# Nanobody variants against a Mycobacteriales anti-sigma factor antagonist

Target, the anti-sigma factor antagonist: MTEQSGDPVTPTAFGIEKSQADHAVVLAVSGEVDMLTAPQLVEAIQTALAAGPPALIVDLSKVDFLASAGMTVLVTANAQVAPPTRFAVVADGPATSRPIKLMGIDSVFPLYRTLDSALSSLAGE

Starting binder, a nanobody: QLQLVESGGGLVQPGGSLRLSCEASGFTVSGAFMYWYRQAPGKQRELVAFIVGIGLTNYADSVKGRFTISRDNAKNTVYLQMNSLRPEDTAIYYCAKKEFEYGEFSDYWGKGTPVTVSS

The two are predicted to dock like this:
């Protein structure tokens, strides 16, 4: 198997991939979450919540950069989620969980280091 | 020049109320994460409450149900209404703005306003 050589010279493109894991809708976010891209994350969250899933997970493990605008989206999403839907964020690293902790919002919403731990916790009710 | 000026602190009896104000200049409070922190003598500065976005709020467990953060966007001012005050609420209260943009964390703090709760 040949390894791919060379890194792209540009940042990872922003993207959101929606999937289902157990009883949760998972929004896997990639790239940079800032003022320019945050509206797309808002729309994806609102669309997912409208379907009334048992749980919504925003997975930031592929995010390269999380600005204040992105953190506002997460705080807002947590406040808008109504029972019985549950909400959680996955983040572990200097691009995501560190800014969340520096902004003092790491206790505002359920925050997990891995998707598996988030799924396990939400399945336990 | 970004500036935060707190006022409204003072001496109050247990069970009393105070309203703190934080007037901001150099930015608009409606677009920012705005915080109240407090620091009692010999303790680390701790988060009390914050407000962000369309007025979404969050509180430390120790103050839930007793304190209310709010803002008046027209006056560019953030408030902390403190009810049912206890001696353990005695501290210097600080208004703060925090942001994380372009890989850079910045925080801005007022000078603080002292609150003493004693019988």
């Amino acid at each position: 198997m040949t390894e791919q050589s060379g890194d792209p010279v540009t940042p990872t493109a922003f993207g959101i991939e929606k999937s289902q894991a157990d009883h949760a809708v998972v929004l896997a976010v990639s790239g940079e979450v800032d003022m320019l891209t945050a509206p797309q994350l808002v729309e994806a969250i609102q669309t997912a919540l409208a379907a009334g899933p048992p749980a919504l997970i925003v997975d930031l493990s592929k995010v390269d950069f999380l600005a204040s605008a992105g953190m506002t989206v997460l705080v807002t999403a947590n406040a808008q989620v109504a029972p019985p839907t549950r909400f959680a964020v996955v983040a572990d690293g200097p691009a995501t969980s560190r800014p969340i902790k520096l902004m003092g919002i790491d206790s505002v919403f359920p925050l997990y280091r891995t998707l598996d731990s988030a799924l396990s916790s939400l399945a336990g009710e | 020049q970004l500036q935060l000026v707190e006022s409204g602190g003072g001496l109050v009896q247990p069970g009393g109320s105070l309203r703190l104000s934080c007037e901001a200049s150099g930015f608009t409070v409606s677009g920012a994460f705005m915080y109240w922190y407090r620091q009692a003598p010999g303790k680390q500065r701790e988060l009390v409450a914050f407000i962000v976005g369309i007025g979404l709020t969050n509180y430390a467990d120790s103050v839930k149900g007793r304190f209310t953060i709010s803002r008046d966007n027209a006056k560019n001012t953030v408030y902390l209404q403190m009810n049912s005050l206890r001696p353990e609420d005695t501290a210097i209260y600080y208004c703060a703005k925090k942001e994380f943009e372009y890989g850079e964390f910045s925080d801005y703090w007022g000078k603080g306003t002292p609150v003493t709760v004693s019988s």

The target site is largely helical. It combines the nonpolar Met71, Val75, Pro99, Leu102 and Met103 with the polar Ser68, Thr72 and Thr76, while a loop adds Ile105, Ser107 and Val108.

None of these binders has been made or assayed, so all structures and outcomes are computed. Numbering is sequential along each chain and follows no antibody scheme. Every replacement is made in the reference, the best binder so far, which is initially the starting nanobody.

## Mutant 1

Q: Would the binder bind better or worse with isoleucine in place of Tyr35?

A: Worse, the prediction says. In CDR1, Tyr35 rests against target Met103 and hydrogen-bonds to its backbone. Isoleucine lacks both ring and hydroxyl, a plausible cause, although the mutant yields no reliable pose to inspect.

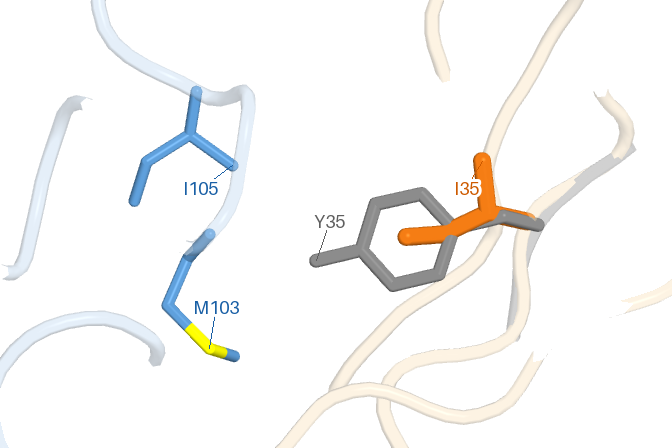
Isoleucine (orange) in place of Tyr35 (gray), overlaid on the reference pose near target Met103 and Ile105 (blue). Each close-up shows one of several predicted models, with close polar atoms joined by dashes; the discussion ignores those that don't recur across predictions.

## Mutant 2

Q: Is valine in place of Leu56, with asparagine in place of Tyr102, deleterious to binding?

A: No, the pair is predicted to be highly advantageous, and both replacements enter the reference. In CDR2, the smaller valine meets target Thr76 just as leucine does. Binder position 102, in CDR3, only grazes target Phe65 either way. These contacts do not explain the gain, and neither replacement can claim it alone.

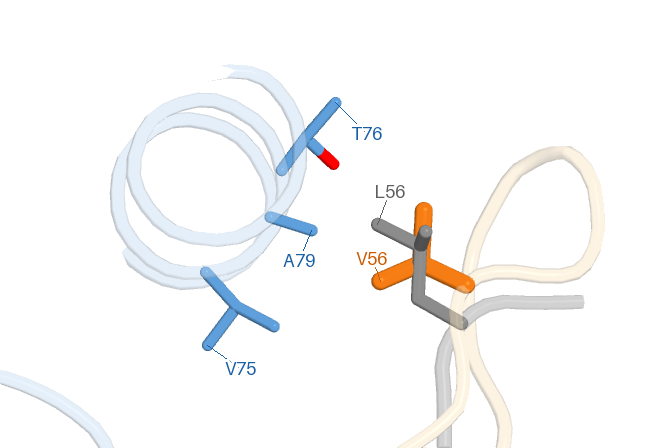
Valine in place of Leu56, near target Val75, Thr76 and Ala79.

## Mutant 3

Q: With glutamate in place of Gly53, is the binder expected to keep, gain or lose binding?

A: It is expected to gain, and becomes the reference. Glycine scarcely reaches target Thr72, whereas glutamate hydrogen-bonds to it. Giving that threonine's hydroxyl a partner probably helps, but other contacts shift too. Binder Leu47 now meets target Ser107, binder Ile54 meets target Thr72, and binder Asn58 bonds to the target's Val75 backbone. Binder Phe100 and Glu101 lose their hydrogen bonds to target Ser68.

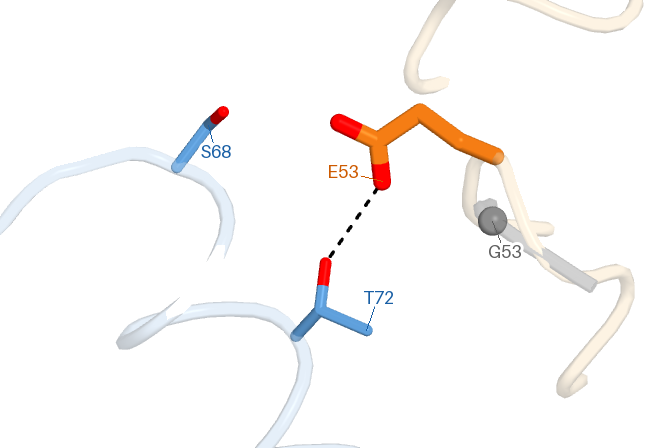
Glutamate in place of Gly53, near target Ser68 and Thr72, with the old binder overlaid on the new pose.

## Mutant 4

Q: Is binding enhanced by histidine in place of Tyr35 and phenylalanine in place of Tyr59?

A: No, predicted binding is greatly diminished. Histidine keeps the hydrogen bond to target Met103 but loses the packing, suggesting that the bond alone is insufficient. Binder position 59 also loses its faint contact with target Val108 and may share the blame.

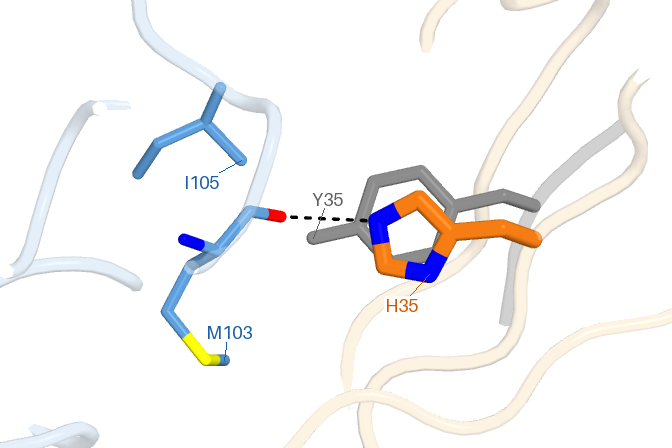
Histidine in place of Tyr35, near target Met103 and Ile105.

## Mutant 5

Q: With tyrosine in place of Phe100 and arginine in place of Phe105, is the binder worse than the reference?

A: Yes, it is computed to be worse. In CDR3, Tyr100 keeps phenylalanine's contacts with target Pro99, Leu102 and Met103 but loses Met71. Binder Arg105 keeps target Leu102 but loses Met103. An added hydroxyl or charge may suit this nonpolar patch poorly.

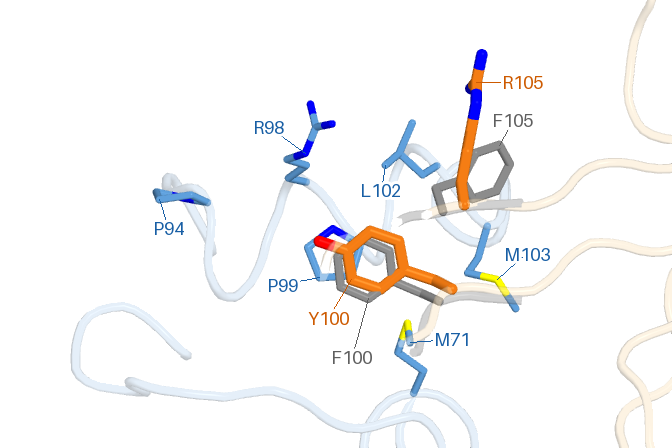
Tyrosine in place of Phe100 and arginine in place of Phe105, near target Met71, Pro99, Leu102 and Met103.

## Mutant 6

Q: Do methionine in place of Tyr35 and leucine in place of Lys98 render the binder less effective?

A: Yes, far less effective in the model. Both positions still touch target Met103, and leucine adds target Ser68 and Met71. Methionine cannot keep tyrosine's hydrogen bond to the Met103 backbone, though binder Tyr37 gains one there. Binder Asn58 loses its bonds to target Val75 and Asn78. The added packing apparently fails to compensate.

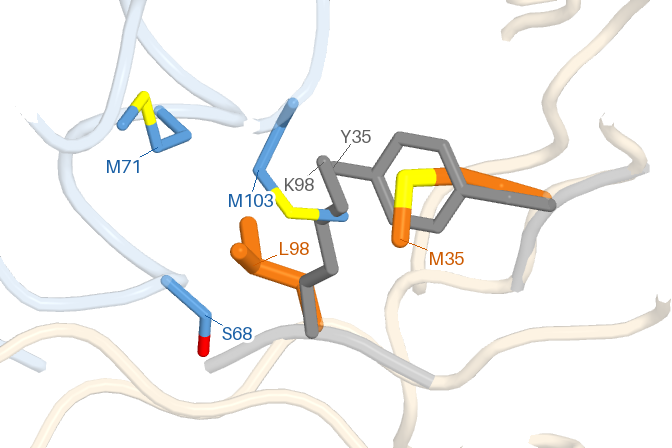
Methionine in place of Tyr35 and leucine in place of Lys98, near target Ser68, Met71 and Met103, with the old binder overlaid on the new pose.

## Mutant 7

Q: Would binding be better or worse with threonine in place of Phe33?

A: Much worse, by prediction. In CDR1, Phe33 lies against target Thr72 and Met103. Small, polar threonine probably cannot bridge them, though the mutant's placement is too uncertain to confirm this.

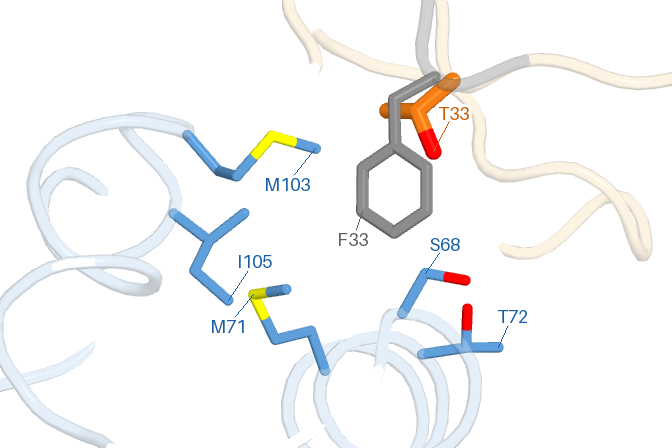
Threonine in place of Phe33, overlaid on the reference pose near target Met71, Thr72 and Met103.

## Mutant 8

Q: Are lysine in place of Phe50 and proline in place of Tyr59 deleterious?

A: Yes, the predicted harm is severe, and no dependable pose emerges. In CDR2, Phe50 covers target Val75, Ile105 and Val108, while binder Tyr59 only brushes that last valine. Burying a charge there could be costly, and proline could distort the binder's backbone.

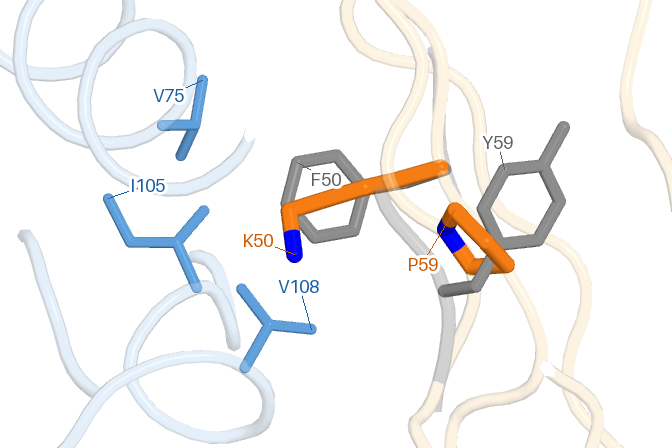
Lysine in place of Phe50 and proline in place of Tyr59, overlaid on the reference pose near target Val75, Ile105 and Val108.

## Mutant 9

Q: Should the binder keep, gain or lose binding with glycine in place of Val52?

A: It is expected to lose binding. Valine leans on target Val75, whereas glycine makes no lasting contact and may leave a gap. Binder Val56 picks up target Val75 and binder Glu53 bonds to target Ser68, but binder Asn58 loses its bonds to target Val75 and Asn78.

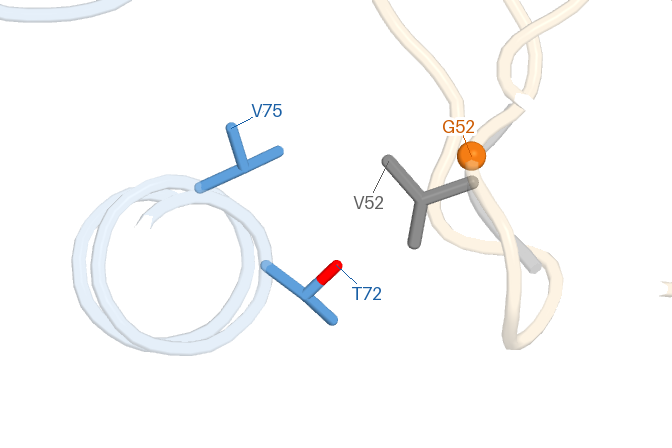
Glycine in place of Val52, near target Thr72 and Val75.

## Mutant 10

Q: Do leucine in place of Val56 and tryptophan in place of Phe105 enhance binding?

A: No, computed binding falls sharply. In the reference, the valine touches target Thr76, and the phenylalanine touches target Leu102 and Met103. Both replacements add bulk, but without a trustworthy pose the cause remains open.

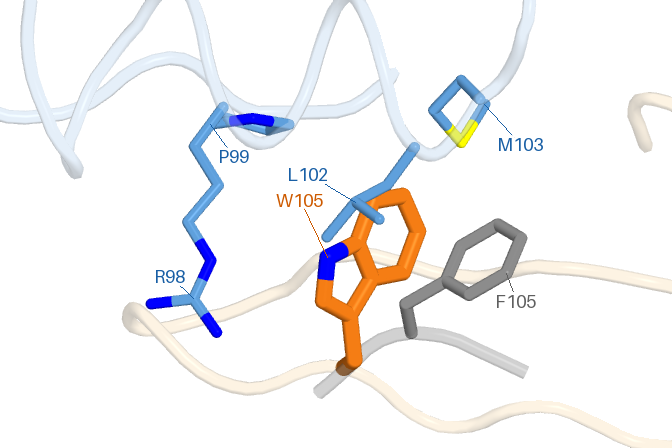
Tryptophan in place of Phe105, near target Arg98, Pro99, Leu102 and Met103.

## Mutant 11

Q: With tryptophan in place of Phe50, is the binder worse than the reference?

A: Yes, it is predicted to be far worse. Tryptophan still contacts target Val75, Ile105 and Val108. However, binder Leu47 parts from target Ser107, and binder Asn58 loses its bonds to target Val75 and Asn78. The larger ring may fit this surface only by disturbing its neighbors.

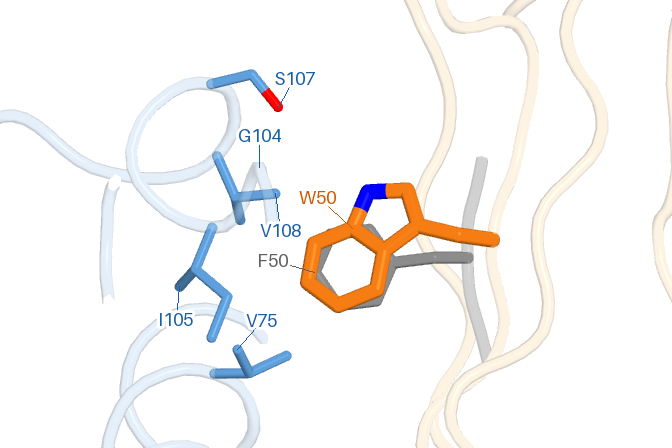
Tryptophan in place of Phe50, near target Val75, Ile105, Ser107 and Val108.

## Mutant 12

Q: Do threonine in place of Phe33 and tryptophan in place of Lys98 make the binder less effective?

A: Yes, modelled binding is much weaker, and the mutant cannot be placed reliably. The ring spanning target Thr72 and Met103 is gone, as is the lysine beside Met103. Threonine is already very damaging alone, so tryptophan offers no evident rescue, and its own effect is unclear.

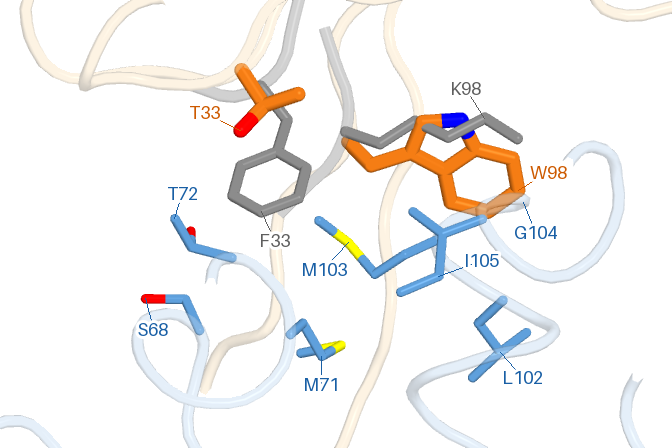
Threonine in place of Phe33 and tryptophan in place of Lys98, overlaid on the reference pose near target Thr72, Leu102 and Met103.

## Mutant 13

Q: Would the binder do better or worse with leucine in place of Val56 and valine in place of Phe100?

A: Neither: predicted binding is similar, and the reference stays. Leucine keeps target Thr76 and adds Ala79. Binder Val100 keeps target Met71, Pro99 and Met103, trades Leu102 for Ala67, and hydrogen-bonds through its backbone to target Ser68. Binder Asn58 again loses its hydrogen bonds, so gains and losses may cancel.

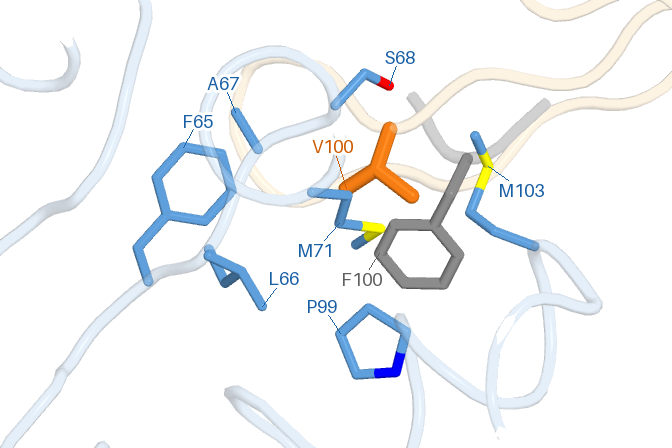
Valine in place of Phe100, near target Ala67, Ser68, Met71, Pro99 and Met103.

## Mutant 14

Q: Is phenylalanine in place of Tyr35, with tyrosine in place of Phe50, deleterious?

A: Yes, strongly so in the prediction. Both rings keep their packing partners, but Phe35 cannot hydrogen-bond to target Met103, and binder Asn58 loses its bond to target Val75. Binder Tyr50 also brings a hydroxyl toward the nonpolar target residues Val75, Ile105 and Val108. Either hydroxyl change could be responsible.

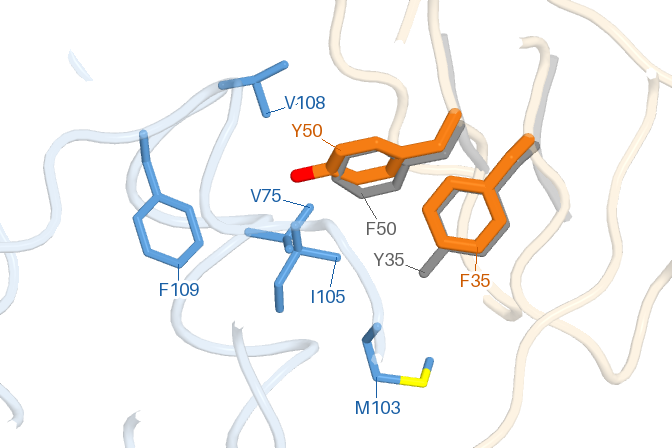
Phenylalanine in place of Tyr35 and tyrosine in place of Phe50, near target Val75, Met103, Ile105 and Val108.

## Mutant 15

Q: Is binding kept, gained or lost with tryptophan in place of Phe50 and valine in place of Tyr59?

A: A large loss is expected. Tryptophan retains target Val75 and Val108 but misses Ile105, and valine gives up tyrosine's slight touch on target Val108. Binder Val56 also leaves target Thr76. Given mutant 11, tryptophan could account for the result by itself.

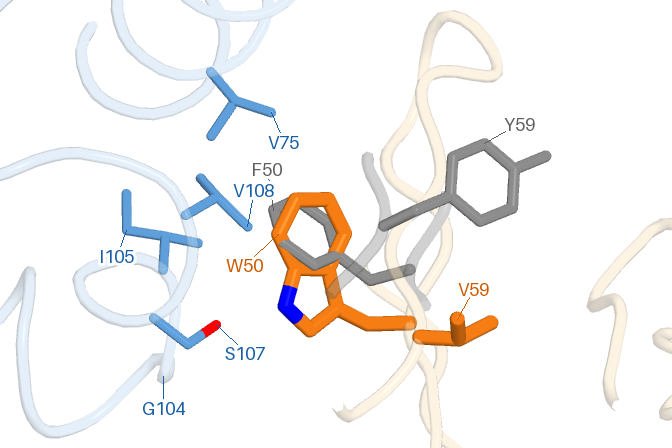
Tryptophan in place of Phe50 and valine in place of Tyr59, near target Val75, Ile105 and Val108.

## Mutant 16

Q: Is binding enhanced by glycine in place of Ser30 and histidine in place of Asn58?

A: Yes, predicted binding is enhanced, and both replacements enter the reference. Binder position 30 has no stable target contact either way. Histidine stays against target Val108 but drops asparagine's bonds to target Val75 and Asn78. Binder Glu53 gains packing against target Thr72, while binder Leu47 leaves target Ser107. The contacts do not clearly explain the gain, but they suggest that the Asn58 bonds are dispensable.

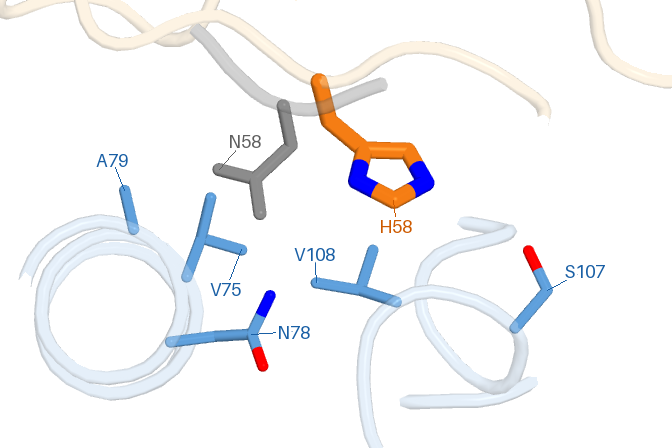
Histidine in place of Asn58, near target Val75, Asn78 and Val108.

## The resulting design

Mutant 16 is the best overall: QLQLVESGGGLVQPGGSLRLSCEASGFTVGGAFMYWYRQAPGKQRELVAFIVEIGVTHYADSVKGRFTISRDNAKNTVYLQMNSLRPEDTAIYYCAKKEFENGEFSDYWGKGTPVTVSS

It differs from the start by Gly30, Glu53, Val56, His58 and Asn102, and is predicted to bind far better, with a confidently modelled interface.

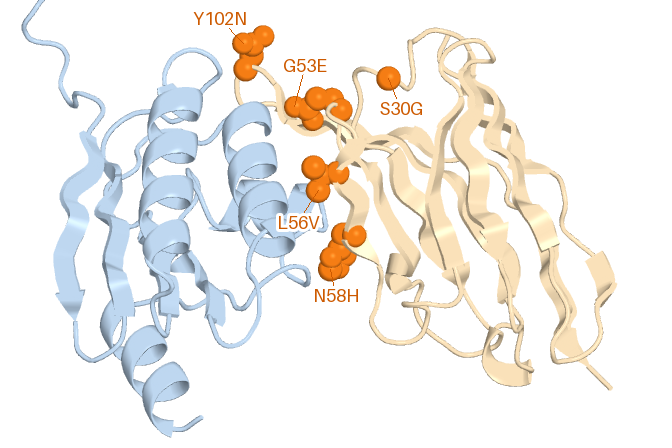
The final complex, with the target pale blue, the binder pale orange and the side chains that differ from the start as orange spheres.

## What this target wants

The predictions favor surrounding target Met103 with binder Phe33, Tyr35, Lys98, Phe100 and Phe105. Tyrosine seems to suit position 35 because it offers both packing and a hydrogen bond. In the final design, Lys98 also bonds to the target's Leu102 backbone. Binder position 100 tolerates nonpolar valine, at least alongside Leu56.

In CDR2, they favor Phe50 against target Val75, Ile105 and Val108, valine at binder position 52, and a hydrogen-bonding glutamate at 53 facing target Thr72. Binder Val56 and His58 add packing partners in target Thr76 and Val108, though each improves the prediction only as half of a pair.

The predictions argue against threonine at binder position 33, isoleucine at 35, tryptophan at 50 and glycine at 52. Less certainly, since the evidence comes from paired replacements, they also disfavor an added charge or hydroxyl at binder positions 50, 100 and 105.